# Mutating a minibinder against a Knr4/Smi1-like domain

The target is a Knr4/Smi1-like domain-containing protein from Microcoleaceae, and the sequence used may be one domain of it. All structures and binding outcomes here are computed estimates, and none has been measured.

Target sequence: MSKLYQNKNKKKLQPPGVDLKPLQIDETIVSGLLNKQRDGFKEELMSSMTKLIEQMESMGLINAESLFEDENFNVEEFEEKIKKILGNGSLDVTSKTLNRYLKYLKEKIEMPCYLTGAEEFLWEEEYLYGAGNPKDYEKLKKTNPSYTDIFSLEQFQGGVDEMDGIIVDVKRVNDNRKFALPLAELEVSDEDSGNYTLVEDYLTWFVNYL

Starting design: MNELFYKRLKRLLTILRTTQQILQKLEKSGDIDEEKQKKLEDRMQKVLKMIARLLNMGGFPNFDLDFFKIRIR

Backbone model:
């Protein structure tokens, strides 16, 4: 981030009195350094993935044969599906393609549509994996969206965001609180619903072509 | 092992496999799109980190994250 020390929400992340001087680094030098850091990166990544899968299998957490037996995902077929939705040859995630996808989902999503967090939300990580106080977590869940909540999809009036993608307006079923959430952070609760595939295809495109 | 933990693990592994397949197609096609390759590789690394975090939460704290030395933190 060339604006690493120009954070808009610095009051929340920095103690008072901390003066973070901006680093003045030539972009050409930074680009060259990043390219050098990536030497052997792909090989390390594939090795790390293989070791992690082997470790999980040795602990009985997964069955590697079962994990790879589902060869239903075909990249070429998937990309053809997305091209039909986007109406052009580009698969890149941009504001333009996000708006086209939004239009498609508005037309195809059937209401009612119930959603849950696909994963924990960022604010929850400190409490689930870190040192956050469990009593504070339960209190914060009352006013913040939790991955364990059930949401009703209400509207698509949040539009699109370059960073977070399609934003949906949802209502939490238990207390009727309203949130505007990235659709890419949500999952359709009913895996047998036609909406499930619509949202999962969007997620697959958004995270892999961004 | 509870059902939610296993569901989340399967979902992360599915994302990882899907991203890997897309990366393999890009490399196989011979197209020179280094920026896209880097983005997909970074995505795979992020997902591997998420899996390691999930495993630590599930009581498997000895997964060695040093395998992911190039990972963005």
């Amino acid at each position: 981030m060339s604006k690493l020390y120009q954070n808009k929400n610095k009051k929340k992340l920095q103690p008072p009195g901390v003066d973070l001087k901006p680093l003045q680094i030539d972009e050409t030098i930074v680009s060259g350094l990043l390219n050098k850091q990536r030497d052997g990166f792909k090989e390390e990544l594939m090795s790390s993935m293989t070791k992690l899968i082997e470790q999980m299998e040795s602990m009985g957490l997964i069955n590697a044969e079962s994990l790879f037996e589902d060869e239903n995902f075909n990249v070429e077929e998937f990309e053809e599906k997305i091209k039909k939705i986007l109406g052009n040859g580009s698969l890149d995630v941009t504001s333009k393609t996000l708006n086209r996808y939004l239009k498609y989902l508005k037309e195809k999503i059937e209401m009612p549509c119930y959603l849950t967090g696909a994963e924990e939300f960022l604010w929850e990580e400190e409490y689930l994996y870190g040192a956050g106080n469990p009593k504070d977590y339960e209190k914060l869940k009352k006013t913040n969206p939790s991955y364990t909540d059930i949401f009703s999809l209400e509207q698509f009036q949040g539009g699109v965001d370059e960073m977070d993608g399609i934003i949906v307006d949802v209502k939490r079923v238990n207390d009727n609180r309203k949130f505007a959430l990235p659709l890419a952070e949500l999952e359709v609760s009913d895996e047998d619903s036609g909406n499930y595939t619509l949202v999962e295809d969007y997620l697959t495109w958004f995270v892999n072509y961004l | 092992m509870n059902e939610l933990f296993y569901k989340r693990l399967k979902r992360l592994l599915t994302i990882l496999r899907t991203t890997q397949q897309i990366l393999q197609k890009l490399e196989k096609s011979g197209d020179i799109d280094e920026e896209k390759q880097k983005k997909l590789e970074d995505r795979m690394q992020k997902v591997l980190k998420m899996i390691a975090r999930l495993l630590n939460m599930g009581g498997f704290p000895n997964f060695d994250l040093d395998f992911f030395k190039i990972r963005i933190r």

The 73-residue binder lays two helices and a C-terminal loop against the target. Its L9, L16, M44, L48, I51 and L55 meet a hydrophobic surface formed by the target's L45, M46, M49, L52 and M56, and phenylalanines in the loop cover the adjoining patch. Salt bridges lie around this surface, including binder R11 to target E187 and E200, binder R17 to target E71, and binder E27 to target K42.

## The methionine surface and its rim

Trial 1 combines L48→V and L55→N in helix 2. Binder L48 rests against target M49, and L55 against target M56. For binding to the target, the pair is predicted to be strongly detrimental. The variant has no reliable modelled pose, so its contacts cannot be read. Valine is shorter than leucine and less suited to a helix, while asparagine is a polar replacement beside a methionine. Either could be responsible, and the starting design stays.

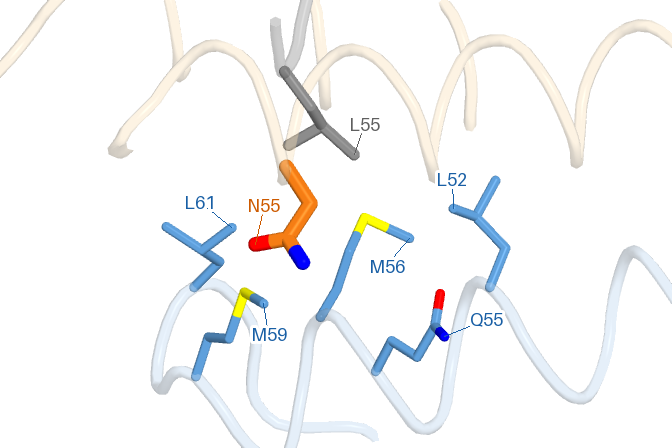
L55→N, with the variant laid onto the earlier pose near target M56, M59 and L61; in the close-ups the old side chain is gray, the new one orange and target residues blue. Dashes in these pictures mark polar contacts in a single prediction; the text follows the consensus of the predictions, so the two can differ.

Trial 2 makes K25→H in helix 1 and K36→H in helix 2. Binder K25 lies against target V75 and E76 and forms a salt bridge with E79, while K36 only grazes target D92, N208 and Y209. The predicted consequence for complex formation is a large gain, and this becomes the best design so far.

H25 gives up the salt bridge but stays against V75 and E76, hydrogen-bonding to the latter. H36 hydrogen-bonds to the backbone of target N208 and leans on Y209. Elsewhere, binder M57 loses target L128. Compact rings that can both pack and hydrogen-bond may suit this rim better than flexible lysines, though the credit cannot be divided between them.

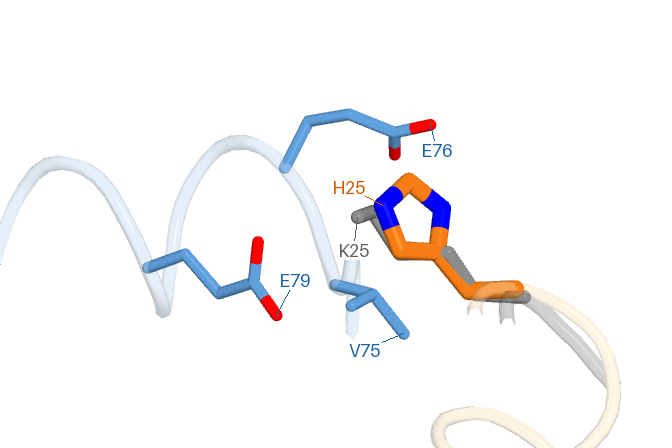
K25→H beside target V75, E76 and E79.

## Polar side chains along the helices

Trial 3 pairs R8→L with R11→Q. Binder R8 touches target Y147, and R11 lies along target E187, forming salt bridges with it and E200. Under these mutations, modelled binding is far worse, and neither is kept. L8 still touches Y147, now joined by binder L4, but Q11 holds only a hydrogen bond to E187. Removing positive charge from an acidic region is the likely cost, although the two mutations are not separated.

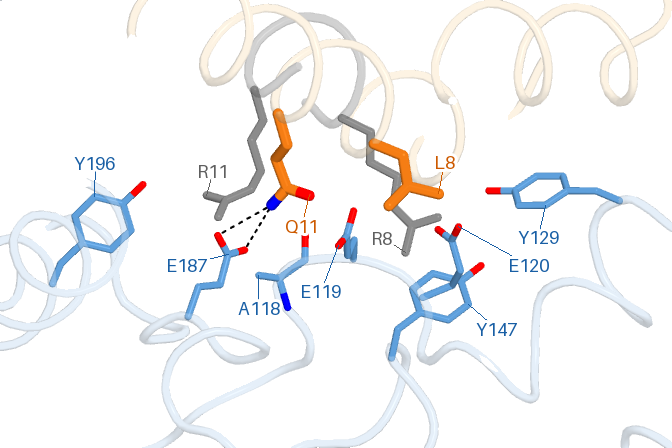
R11→Q and R8→L, with target E119, Y147 and E187 among the residues drawn.

Trial 4 is Q45→E, at a helix 2 residue that rests on target F41. For binding, it is predicted to be neutral, and Q45 stays. The glutamate only brushes target F41 and L45. The original contact probably contributes little, since it can loosen without a clear penalty.

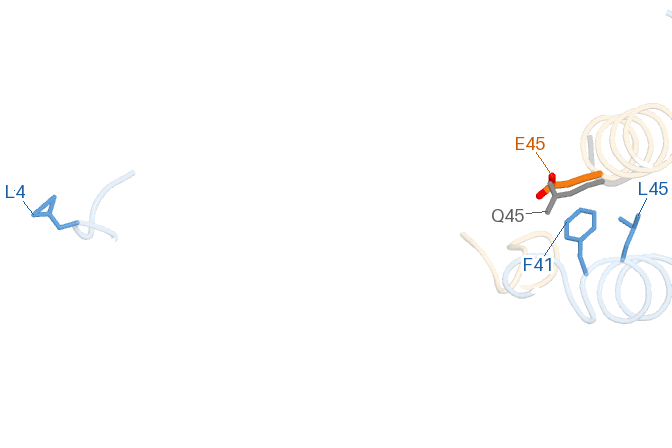
Q45→E near target F41 and L45.

Trial 5 is L54→K, at a helix 2 position with no lasting contact with the target. The computed result is a gain in binding, and K54 joins the two histidines in the best design so far. The lysine forms salt bridges with target E119 and E120, and binder L12 now also meets E119. Binder K7 loses its bridge to target E187, and R8 leaves target Y147. The likely benefit is that a long, positive side chain engages an acidic loop that leucine could not use.

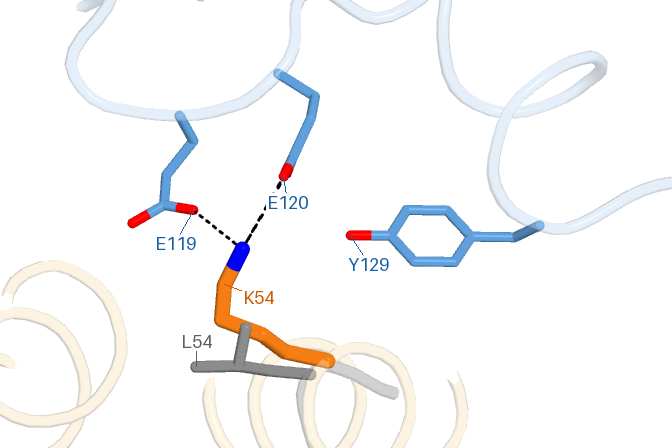
L54→K beside target E119, E120 and Y129.

## Along helix 1

Trial 6 is F5→L, near the binder's N-terminus, where the phenylalanine has no regular partner on the target. With this mutation, predicted binding is about the same, and F5 stays. Leucine finds no partner either. The pose shifts, with binder F63 leaving target L52 and F67 leaving target S48, but the local contacts do not explain the movement.

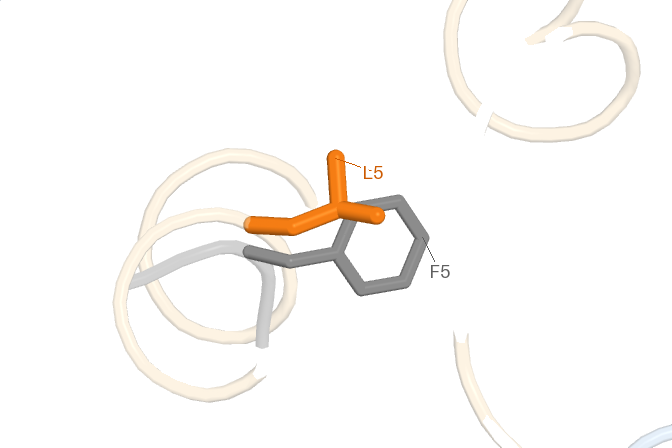
F5→L, with no target residue close enough to be drawn.

Trial 7 is E27→H, replacing the binder glutamate that pairs with target K42. For binding, it is predicted to be detrimental, and it is dropped. H27 makes no consistent contact. Elsewhere, binder M44 loses target M46, while F67 picks up target K51. A mostly neutral histidine cannot supply the negative charge that complements K42, which probably accounts for the loss.

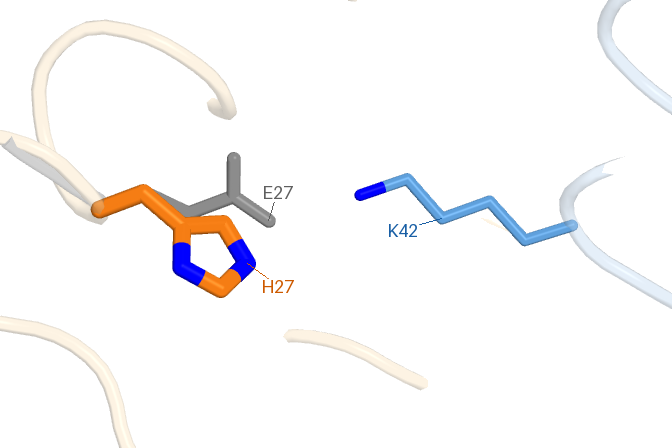
E27→H next to target K42.

Trial 8 combines F5→L with R17→N. Binder F5 sits clear of the target, whereas R17 lies against target F68, hydrogen-bonds to its backbone and forms a salt bridge with E71. The modelled consequence is a loss of binding, so the pair is set aside. Neither new residue holds a contact. Binder R11 gains target A118, and F67 loses target S48. Because F5→L alone makes little difference, R17→N is the likelier cause: asparagine lacks both the reach and the charge of arginine.

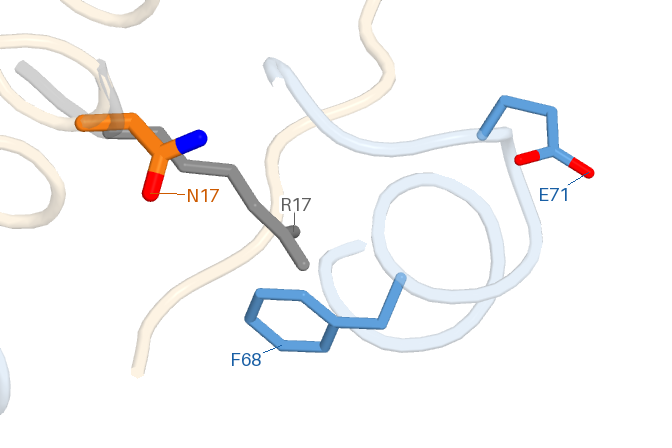
R17→N near target F68 and E71.

## Helix 2 and the C-terminal loop

Trial 9 makes L48→E and R73→P. Binder L48 sits against target M49, and the terminal R73 has no stable contact. Under this pair, binding is predicted to be far worse, and neither mutation is carried forward.

The pose shifts, E48 meets target L45 instead of M49, and P73 stays unengaged. Binder L13, Q20 and K38 lose target M56, M49 and R38 respectively, while L16 and L23 find target L45 and K42. Placing a carboxylate on a hydrophobic surface is the plausible cause. That would fit trial 1, which also replaces L48, though neither trial changes it alone.

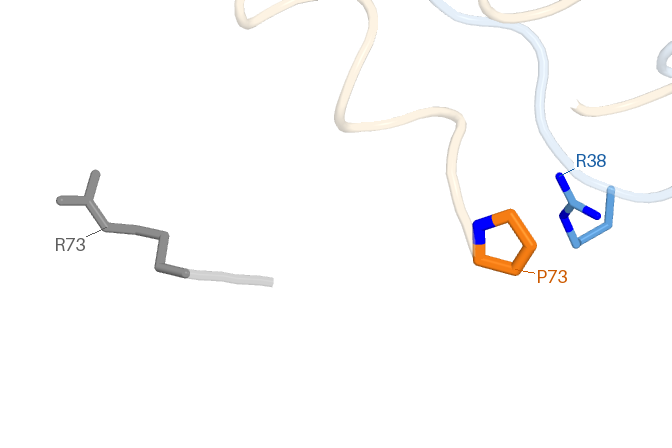
R73→P, with the old binder laid onto the new pose and target R38 drawn.

Trial 10 is F63→I in the loop, where the binder's ring spans target L52, Q55 and M59. For binding, the mutation is computed to be neutral, and F63 stays. Isoleucine keeps only the contact with L52. A smaller hydrophobic side chain appears sufficient, so the ring's wider coverage may add little.

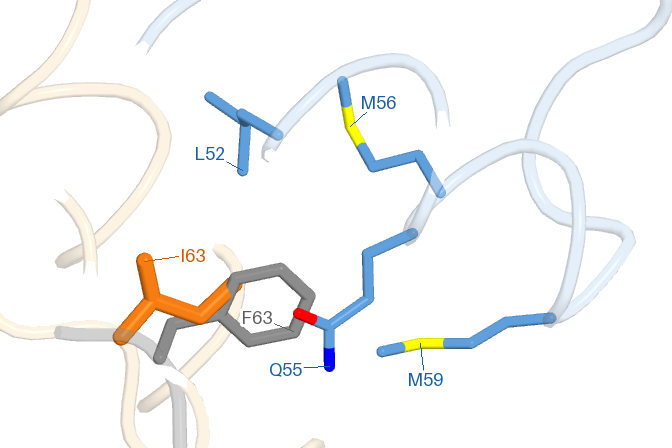
F63→I against target L52, Q55, M56 and M59.

Trial 11 is M57→V, near the end of helix 2, where the methionine touches target Y129. The prediction for complex formation shows no real difference, and M57 is retained. Valine still reaches Y129, suggesting that a short nonpolar side chain can do the same job.

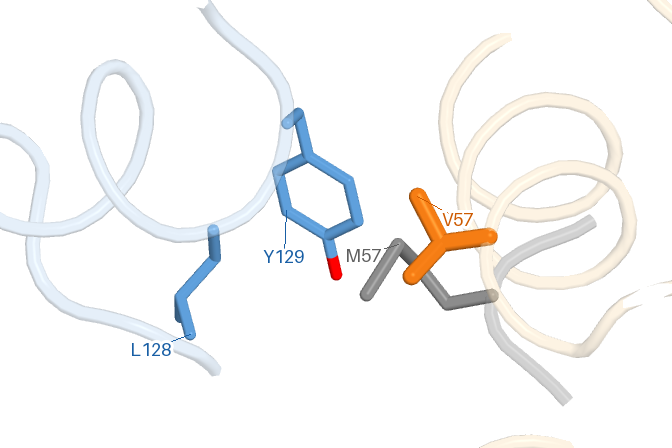
M57→V beside target L128 and Y129.

## The flanks of the helices

Trial 12 pairs Q24→D in helix 1 with G58→A at the end of helix 2. Neither original residue engages the target consistently. With both mutations, modelled binding is essentially unaffected, and they are not kept. D24 just grazes target K42, and A58 remains out of contact. The aspartate has a suitable charge for K42, but seems too short or poorly placed to form a salt bridge.

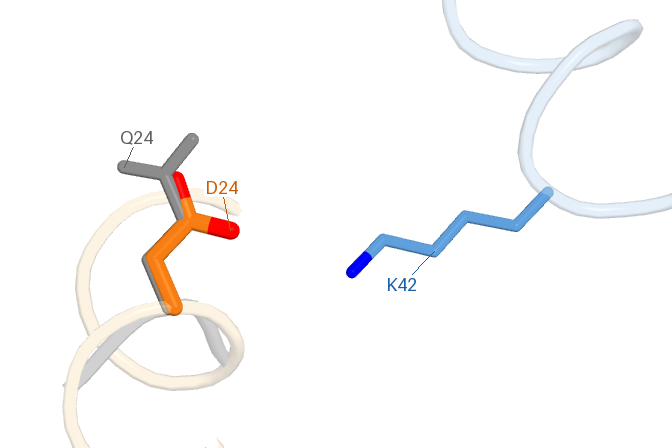
Q24→D near target K42.

Trial 13 is Q45→L, again at the binder residue resting on target F41. For binding, it is predicted to be neutral, so the glutamine stays. The leucine lies against both F41 and L45 of the target, without evident benefit. Since glutamine, glutamate and leucine all fare alike, this position probably sits at a forgiving edge of the hydrophobic surface.

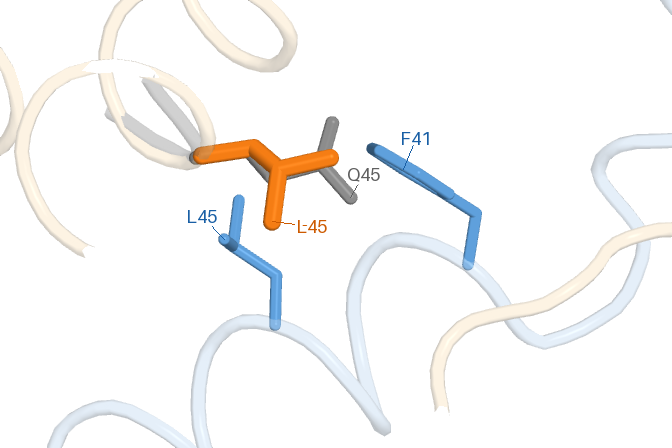
Q45→L against target F41 and L45.

Trial 14 makes R43→M and K69→H. Binder R43 leans on target V207, and K69, in the loop, has a glancing contact with target E44. The expected consequence for binding is little or no change, and neither is adopted. M43 preserves the V207 contact, while H69 has no lasting partner. The arginine probably serves here through its aliphatic stem, which methionine can imitate.

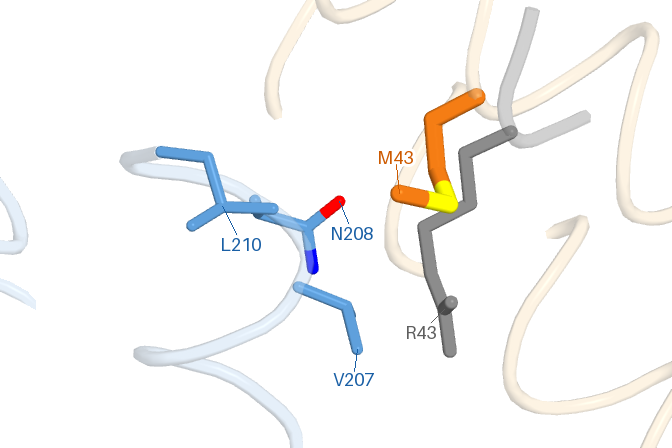
R43→M near target V207, N208 and L210.

## The site at target E187 and E200

Trial 15 combines R11→K with M44→Q. Binder R11 lies along target E187 and bridges to it and E200, while M44 contacts target L45 and M46. Under these mutations, predicted binding is worse, and they are discarded. K11 keeps the arginine's contacts, but Q44 holds only L45, and the pose shifts. A polar amide on the hydrophobic surface is a reasonable suspect, though a cost from the lysine cannot be excluded.

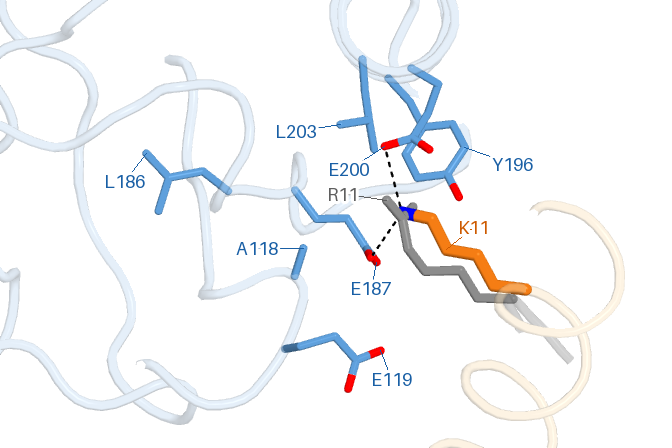
R11→K among target E187, Y196, E200 and L203.

Trial 16 makes R11→K and R17→K. Binder R11 engages target E187 and E200, and R17 engages target F68 and E71. For binding, the pair is predicted to be detrimental, and both arginines stay.

K11 retains its salt bridges but no longer lies along E187. K17 still touches F68 and hydrogen-bonds to the backbone of target L67 and F68, yet misses E71. Binder L4, K7 and F67 gain target Y147, E187 and F41 respectively, while M50 and R53 lose target E119 and Y129. Arginine's longer reach and broad charged group may matter at either position, but neither lysine is tested alone.

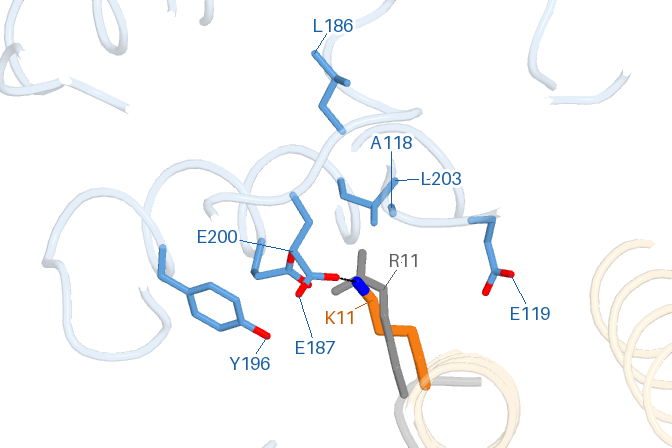
R11→K with target A118, E119, E187 and E200 among its neighbours.

## The complete interface

The best design overall is that of trial 5, carrying K25→H, K36→H and L54→K. It is predicted to bind far better than the start, and its interface is modelled with confidence.

Final design: MNELFYKRLKRLLTILRTTQQILQHLEKSGDIDEEHQKKLEDRMQKVLKMIARKLNMGGFPNFDLDFFKIRIR

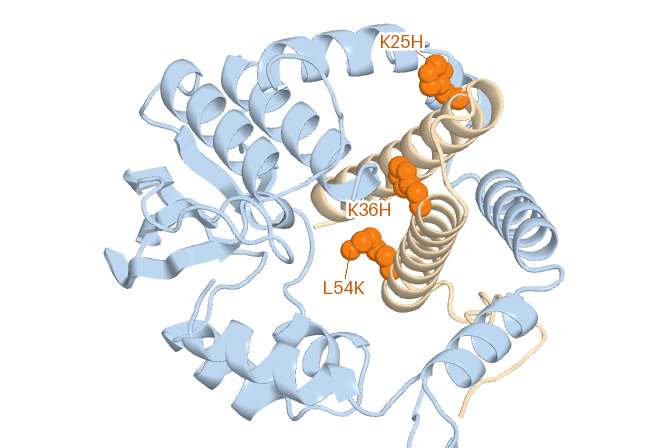
The whole final complex, with the target pale blue, the binder pale orange and the side chains that differ from the start as orange spheres.

The predictions favor a hydrophobic centre, with binder M44, L48 and L55 against target L45, M46, M49 and M56. Variants with polar or charged residues at these positions fare worse, though each carries a second mutation. At the rim, the predictions favor histidines at binder positions 25 and 36, taken as a pair, facing target V75 and E76 on one side and N208 and Y209 on the other.

They also favor matched charges with enough reach: binder K54 for target E119 and E120, R11 for E187 and E200, R17 for E71, and E27 for K42. Binder positions 5, 45, 57 and 63 tolerate the replacements tried, as do the pairs 24 with 58 and 43 with 69. The changes to avoid are neutralizing those charged partners, exchanging both arginines for lysine, and bringing polar groups into the hydrophobic centre.